Q: The target is Protein groES from Mesangiospermae: MAKRLIPSLNRVLVEKLLKPSKSAGGILLPETTKQLNAAKVVAVGPGDRDRDGKLIPVSLSEGDTVLLPEYGGTEVKLAEKEYLLFREHDILGKLEE

The starting antibody Fv is: VH: QVQLQESGPGLVKPSETLSLTCTVSGFPVDSYNLHWVRQAPGKGLEWLGVIIPLGLPEYNTPFTSRLTISVDTSKNQFSLKLSSVTAADTAVYYCARRYGSGLLHWGQGTLVTVSS VL: EIVLTQSPDFQSVTPKEKVTITCRASQSVIDRLHWYQQKPDQSPKLLIKHASTLESGIPSRFSGSGSGTDFTLTINSLEAEDAATYYCQQSRRFPYTFGQGTKLEIK

Folding the sequences together gives this model.
Amino acid sequence: MAKRLIPSLNRVLVEKLLKPSKSAGGILLPETTKQLNAAKVVAVGPGDRDRDGKLIPVSLSEGDTVLLPEYGGTEVKLAEKEYLLFREHDILGKLEE
Amino acid sequence: QVQLQESGPGLVKPSETLSLTCTVSGFPVDSYNLHWVRQAPGKGLEWLGVIIPLGLPEYNTPFTSRLTISVDTSKNQFSLKLSSVTAADTAVYYCARRYGSGLLHWGQGTLVTVSS
Amino acid sequence: EIVLTQSPDFQSVTPKEKVTITCRASQSVIDRLHWYQQKPDQSPKLLIKHASTLESGIPSRFSGSGSGTDFTLTINSLEAEDAATYYCQQSRRFPYTFGQGTKLEIK
């Protein structure tokens, strides 16, 4: 990577995944199909500290797929690529494989 | 049934480009993290990189200038190209699928020899 | 980059003995540490995921433990078919990395 962001605290840098407009068979998806707000984790912060000063690391790891809220996140452009920066608690969940 | 199978030439001349294809079945090629891993004869496993569904590839640091991983959804394949090869690139090359955080499904591997 | 250091590099063991292989990470991988078995001329086979979760179809004599930086693979009552090279691998951060391997042979 020519440029790398290390998120602070419990922040997570993600690359939003764009779902194709067609199914695997080439059939256009219905208008009522909600666009998937999924993203791939590309960097995680070190975590946050509890009241006793113990580090609580971010539970997400690079390569995980997560579900994003409809709104939120800070847009980040690094080396001409578009990312989003979220606090971990604002991410809706991890999608299991 | 999930299957991955590597294919490509077994012999590549120094300074040329090594090109391999992994044909996958049992799942769409653009639905999982797909990886290339290699192993030089008698040596350990070396992670080369990953293609993320609908996202950008990630490459191991020594390979960022020489390695390209790409996907062909129409053929259900993903590919590796490694430019400017030397004898140090002689290895068995594996494609693998990440499933549940680990690399669960592997191809059988293909030996590529870099020799004059 | 997270370096994984396995110990020992090589071990010659008697059948039915307990075998312990360690993997130390240069920084925390929390539980994103996986173990693979590789027999000669074969692809690696996933044994343990997330430090301690046995993959489906793997014999129960295999177990994994640890978190953070220190991890252990245990083979309880070694069988002849367990002669192989074992690798740990982390999926916490790109680049994903493997340990250097531990070769087990049967006496």

A: All structures and shifts in binding discussed here come from computation, not measurement.

Q: Numbering runs sequentially along each chain, with H: for heavy, L: for light and no prefix for the target. H:Glu58 grazes Val42, while L:Arg93 salt-bridges Glu62 and hydrogen-bonds to the Val44 backbone. Would H:Glu58Ile/L:Arg93Lys strengthen the binder's grip?

A: No, predicted binding stays roughly where it is, so the starting design remains the parent sequence. H:Ile58 grazes Arg4 and Val42, and L:Lys93 rests against Val44 and Glu62 without arginine's polar bonds. A new hydrogen bond from H:Arg98 to the Glu62 backbone may partly compensate.

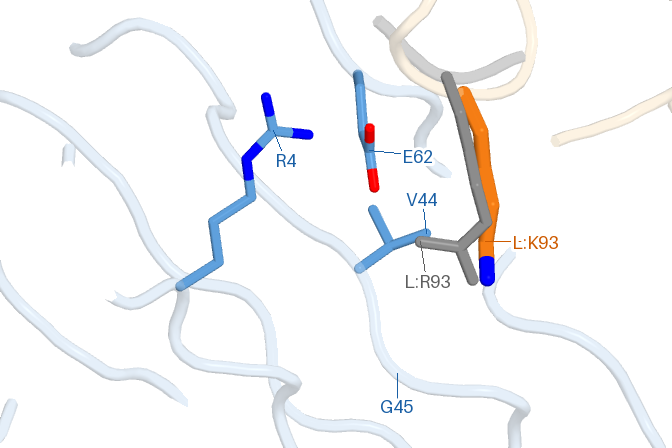
L:Arg93Lys is shown with the old side chain gray, the new one orange, and target residues Arg4, Val44, Gly45 and Glu62 blue. In every panel, a dashed line is a polar contact in that particular model; a bond that most other predictions lack is treated as absent in the text.

Q: L:Arg92, in CDR-L3, hydrogen-bonds to Ser61 and the backbones of Val58, Leu60 and Glu62. Is H:Glu58Trp/L:Arg92Leu favourable or unfavourable?

A: Strongly unfavourable in the prediction. No reliable binding pose emerges. Leucine cannot make side-chain hydrogen bonds, and tryptophan adds considerable bulk, so either substitution could be responsible.

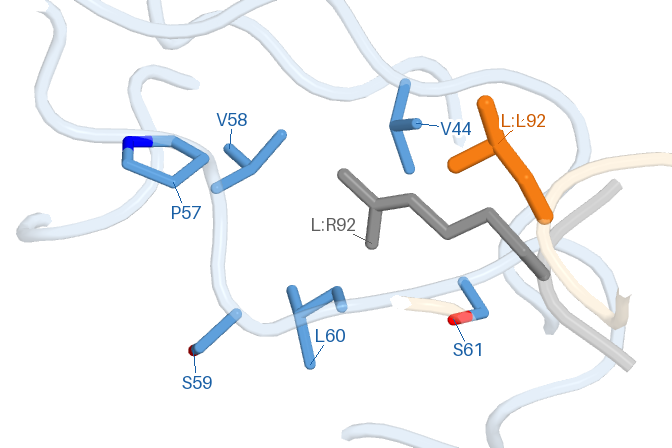
L:Arg92Leu is shown with the target's Val58, Ser59, Leu60 and Ser61.

Q: L:Arg32, in CDR-L1, salt-bridges Asp64, bonds to the Ser59 backbone and lies near Lys94. How would you characterise L:Arg32Lys?

A: Unfavourable: predicted binding suffers badly, and the binder cannot be placed with confidence. Lysine keeps the charge, which suggests that arginine's reach and branched hydrogen-bonding group matter here.

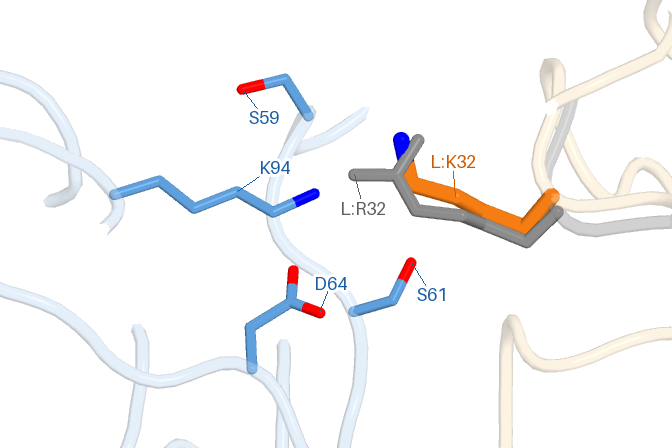
L:Arg32Lys is shown with the target's Ser59, Ser61, Asp64 and Lys94.

Q: H:Ile52, in CDR-H2, rests against Lys40. How would binding shift with H:Ile52Glu?

A: It is not expected to shift much, and the parent sequence stays. Glutamate still lies against Lys40 but forms no salt bridge, perhaps explaining why the opposite charge brings no benefit. H:Leu56 gains a backbone hydrogen bond to that lysine.

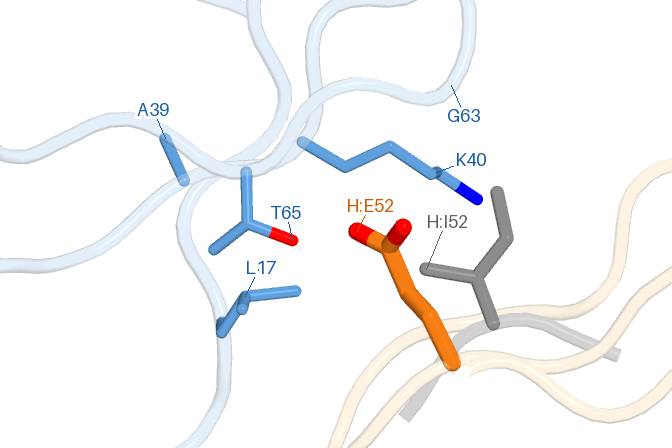
H:Ile52Glu is shown with the target's Leu17, Lys40 and Gly63.

Q: H:Asn33, in CDR-H1, hydrogen-bonds to Lys40 and the Gly63 backbone. Does H:Asn33Asp do anything to binding at all?

A: Not really, it is predicted to be neutral and is not kept. Aspartate salt-bridges Lys40 but gives up the Gly63 bond, and H:Arg98 now sits near the similarly charged Lys40. The gain and the costs plausibly cancel.

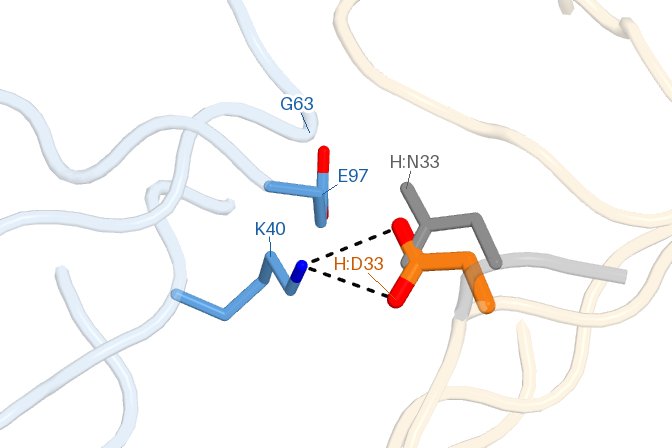
H:Asn33Asp is shown with the target's Lys40, Gly63 and Glu97.

Q: L:Ile30, in CDR-L1, lies against Pro57 and Ser59. Would L:Ile30Gly strengthen the grip?

A: No, it greatly weakens the predicted grip, leaving no dependable pose. Glycine removes the nonpolar side chain and frees the backbone, which might also unsettle nearby L:Arg32.

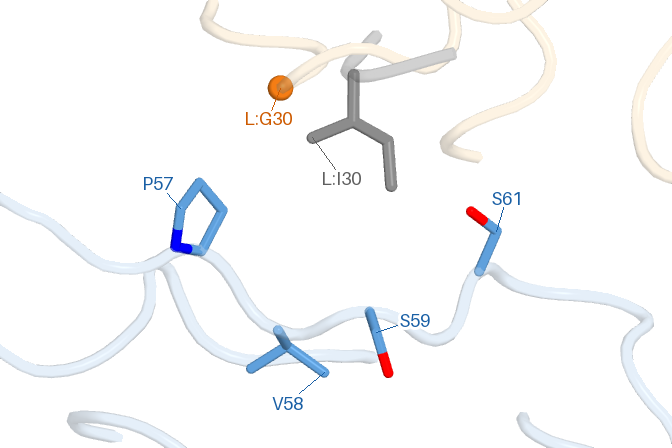
L:Ile30Gly is shown with the target's Pro57, Val58, Ser59 and Ser61.

Q: H:Glu58 makes only glancing contact with Val42. Is H:Glu58Gln favourable or unfavourable?

A: Unfavourable, as modelled. Glutamine holds no steady contact with the target, while H:Arg98 gains a bond to the Glu62 backbone. These contacts do not explain the decline.

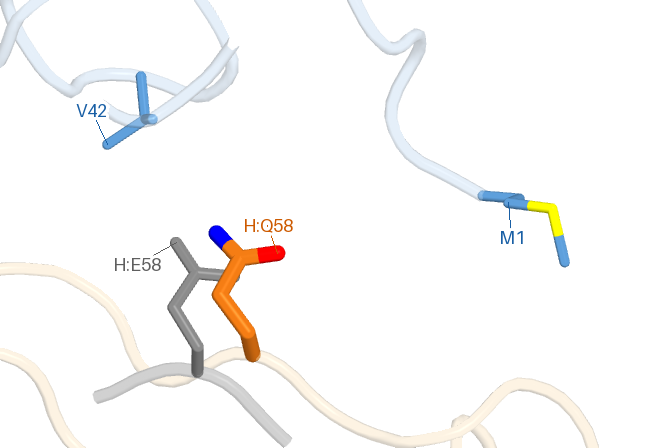
H:Glu58Gln is shown with the target's Met1 and Val42.

Q: H:Gly100, in CDR-H3, bonds through its backbone to Glu97, and L:Arg92 bonds along the stretch from Val58 to Glu62. What is the effect of H:Gly100Asn/L:Arg92His?

A: Favourable: predicted binding improves, and both substitutions enter the parent sequence. H:Asn100 keeps the backbone bond to Glu97. L:His92 loses the Val58 and Leu60 bonds, retains those to Ser61 and Glu62, and settles against Ser61, while L:Arg93 gains a bond to the Gly45 backbone. A compact polar ring may suit this target loop, but neither substitution can be credited alone.

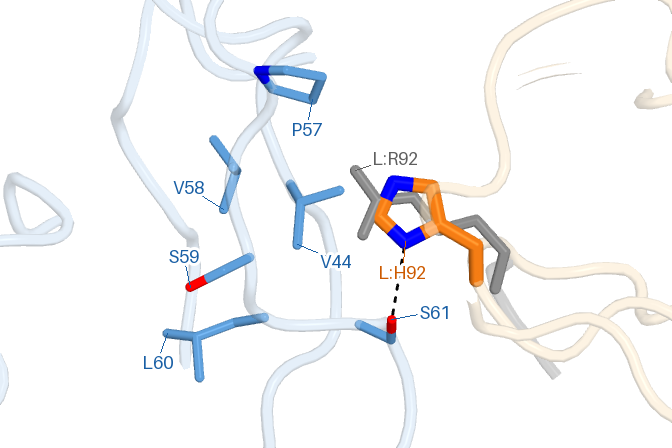
L:Arg92His is shown with the target's Val58, Ser59, Leu60 and Ser61.

Q: In this parent sequence, H:Glu58 has no lasting target contact. How would binding shift with H:Glu58Ile?

A: Hardly at all, by prediction, so glutamate stays. Isoleucine also finds no steady partner, so there seems little to gain or lose.

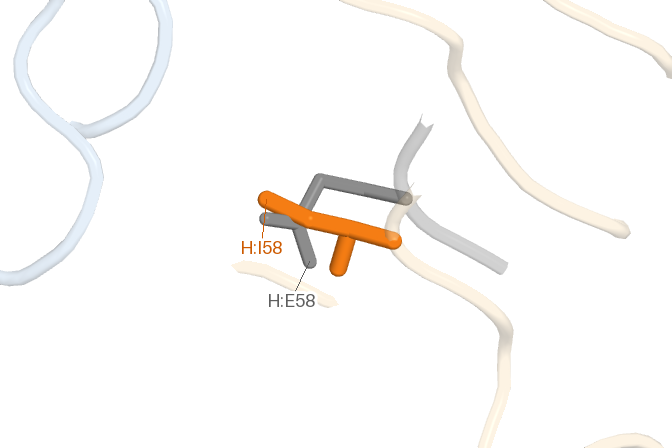
H:Glu58Ile is shown with no target residue close enough to draw.

Q: H:Leu54, in CDR-H2, leans on Leu18. Does H:Leu54Gly do anything to binding?

A: Yes, it strengthens predicted binding and joins the parent sequence. H:Gly54 makes a backbone-to-backbone hydrogen bond with Leu18, and the H:Leu56 backbone regains a bond to Glu15. Removing the side chain probably lets the loop approach more closely or adopt a shape that leucine disfavours.

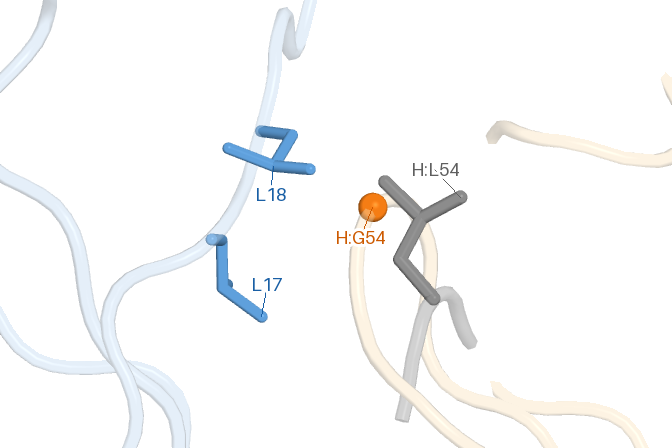
H:Leu54Gly is shown with the target's Leu17 and Leu18.

Q: H:Tyr32, in CDR-H1, rests on Glu97. L:Arg93 salt-bridges Glu62 and bonds to the Val44 and Gly45 backbones. Would H:Tyr32His/L:Arg93Asn tighten the grip?

A: No, the modelled grip weakens. H:His32 still rests on Glu97, and L:Asn93 hydrogen-bonds to Glu62, but the salt bridge and both backbone bonds disappear, as does the bond from H:Leu56 to Glu15. Losing arginine's length and charge is a plausible cause, though this step does not isolate it.

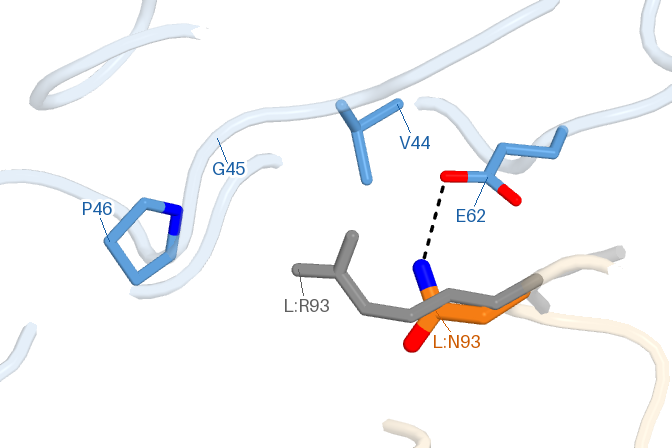
L:Arg93Asn is shown with the target's Val44, Gly45, Pro46 and Glu62.

Q: H:Ser101, in CDR-H3, just brushes Glu97. Is H:Ser101Gly favourable or unfavourable?

A: Neither; it looks neutral in the prediction, and serine stays. Glycine brushes Glu97 too, suggesting that the hydroxyl contributes little.

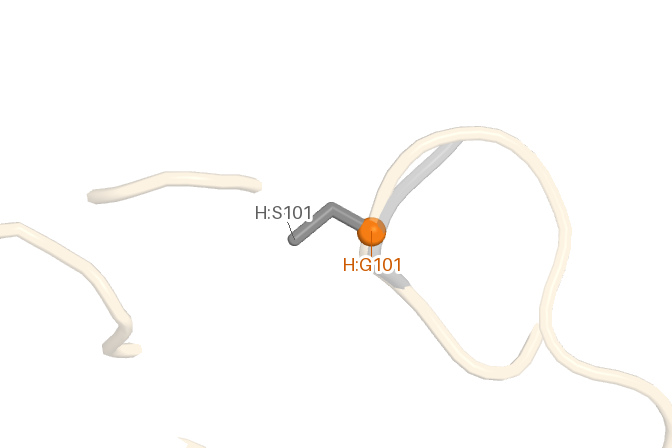
H:Ser101Gly is shown with no target residue near enough to include.

Q: L:Ile30 still sits against Pro57 and Ser59. How would you characterise L:Ile30Glu?

A: Very unfavourable: computed binding falls sharply, with no trustworthy pose to inspect. A carboxylate is costly to remove from water, and the nonpolar ring of Pro57 probably offers little in return.

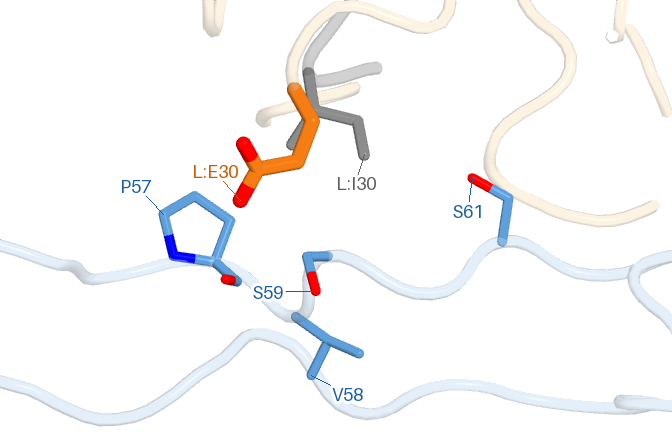
L:Ile30Glu is shown with the target's Pro57, Val58, Ser59 and Ser61.

Q: H:Tyr32 lies against Glu97. How would binding shift with H:Tyr32Gly?

A: It is predicted to strengthen, and the substitution enters the parent sequence. H:Gly32 has no steady target contact, but H:Ile52 trades its contact with Gly63 for one with Leu17. The benefit is probably indirect: removing the ring may let the heavy-chain loops settle so that these nonpolar side chains meet.

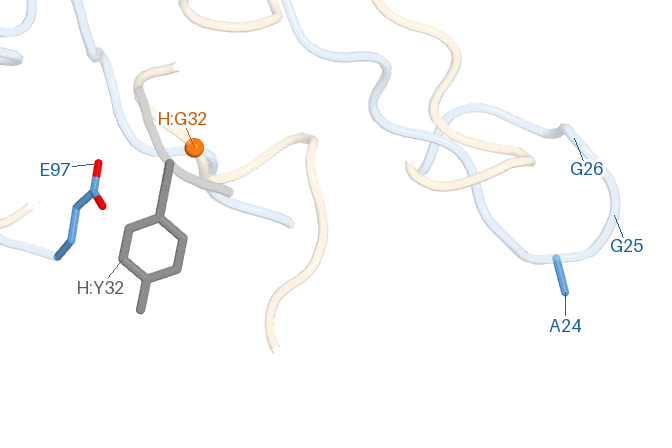
H:Tyr32Gly is shown with the target's Ala24, Gly25, Gly26 and Glu97.

Q: H:Gly54 bonds to the Leu18 backbone, and L:Arg93 holds Val44, Gly45 and Glu62. Would H:Gly54Leu/L:Arg93Val strengthen the grip?

A: No, it weakens the predicted grip. H:Leu54 touches Lys19 in place of the backbone bond, and L:Val93 merely rests on Glu62. H:Ile52 also leaves Leu17, and H:Glu58 no longer lies against Lys40. Both substitutions remove hydrogen bonds and may share the cost, consistent with the earlier preference for H:Gly54.

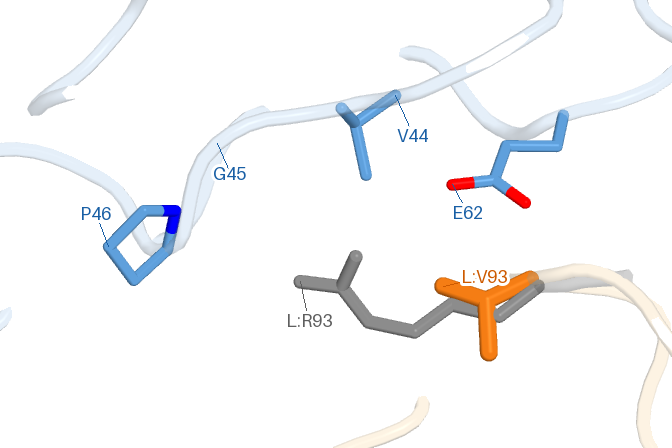
L:Arg93Val is shown with the target's Val44, Gly45, Pro46 and Glu62.

Q: H:Asn33 now bonds only to the Gly63 backbone. Is H:Asn33Asp favourable or unfavourable in this parent sequence?

A: Strongly unfavourable, as computed. Aspartate only skims Gly63 and Glu97. It again loses the Gly63 bond, likely because it lacks asparagine's donor group, but this time no Lys40 salt bridge compensates. Repulsion from Glu97 may add to the cost. A once-neutral substitution can become harmful when its surroundings change.

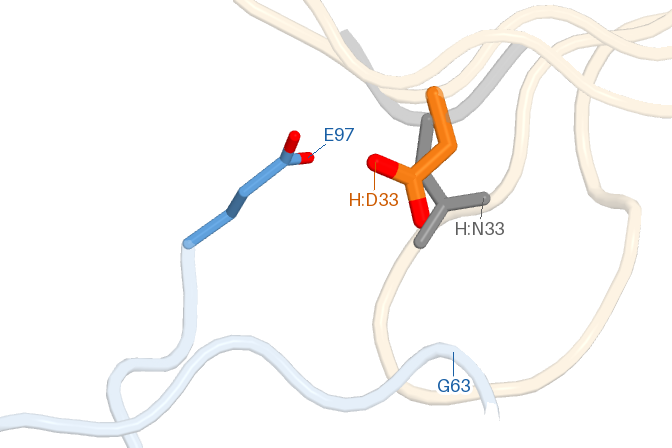
H:Asn33Asp is shown with the target's Gly63 and Glu97.

Q: H:Glu58 now lies against Lys40 and salt-bridges it, though it is also near the negative Glu15. What is the effect of H:Glu58Gly?

A: Unfavourable: predicted binding suffers. Glycine makes no stable contact, and H:Arg98 loses its bond to the Gly63 backbone. Those losses probably outweigh any relief of repulsion from Glu15.

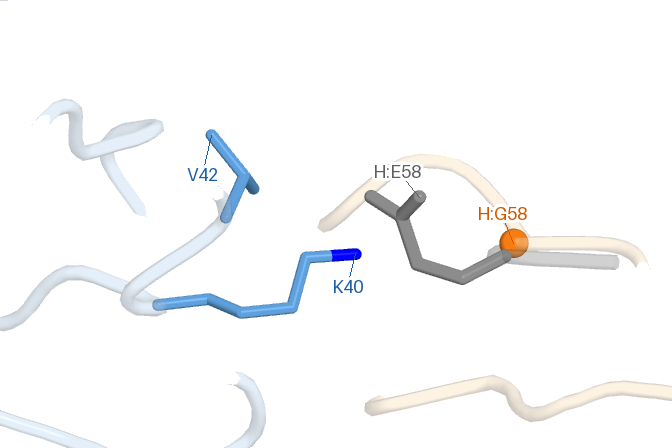
H:Glu58Gly is shown with the target's Lys40 and Val42.

Q: L:Ile30 keeps its contacts with Pro57 and Ser59. Does L:Ile30Val do anything to binding?

A: Not really, the prediction is neutral, and isoleucine stays. Valine only grazes Pro57 and Val58, while L:Arg32 comes to rest on Ser61. Given the glycine and glutamate results, a branched nonpolar side chain seems to matter more than its exact contacts.

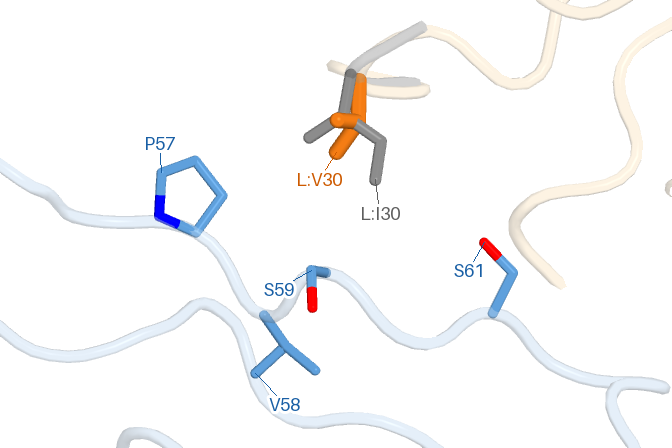
L:Ile30Val is shown with the target's Pro57, Val58, Ser59 and Ser61.

Q: Which design comes out best overall?

A: The one carrying H:Tyr32Gly/H:Leu54Gly/H:Gly100Asn/L:Arg92His. It is predicted to bind far better than the start, with a confidently modelled interface.

Its sequence is: VH: QVQLQESGPGLVKPSETLSLTCTVSGFPVDSGNLHWVRQAPGKGLEWLGVIIPGGLPEYNTPFTSRLTISVDTSKNQFSLKLSSVTAADTAVYYCARRYNSGLLHWGQGTLVTVSS VL: EIVLTQSPDFQSVTPKEKVTITCRASQSVIDRLHWYQQKPDQSPKLLIKHASTLESGIPSRFSGSGSGTDFTLTINSLEAEDAATYYCQQSHRFPYTFGQGTKLEIK

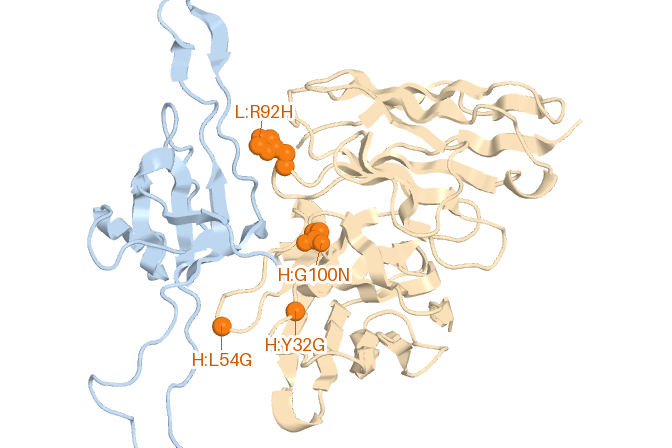
The whole final complex is shown with the target pale blue, the binder pale orange, and side chains that differ from the start as orange spheres.

Q: What does this target want from a binder?

A: The predictions favour a light chain that grips the stretch from Pro57 to Gly63. That means a branched nonpolar residue at L:30, arginine at L:32 for Ser59 and Ser61, and a hydrogen-bonding side chain such as histidine at L:92. Glu62 is a hub, held by L:His92, L:Arg93, L:Phe94 and L:Tyr96. A long positive side chain appears to suit L:93, although the evidence there and at L:92 comes only from paired substitutions.

In the heavy chain, they favour glycine at H:54 for backbone pairing with Leu18, and at H:32, where the benefit seems indirect. H:Asn33 bonds to Gly63, H:Ile52 meets Leu17 and Lys40, and the H:Leu56 backbone bonds to Glu15 and Lys40. Salt bridges join H:Glu58 to Lys40 and H:Arg98 to Asp64, while H:Tyr99 holds Glu97. H:Asn100 is carried along, but its own contribution is unresolved.

The predictions argue against glycine or glutamate at L:30, lysine at L:32, glutamine or glycine at H:58, and aspartate at H:33 when it has no positive partner on the target.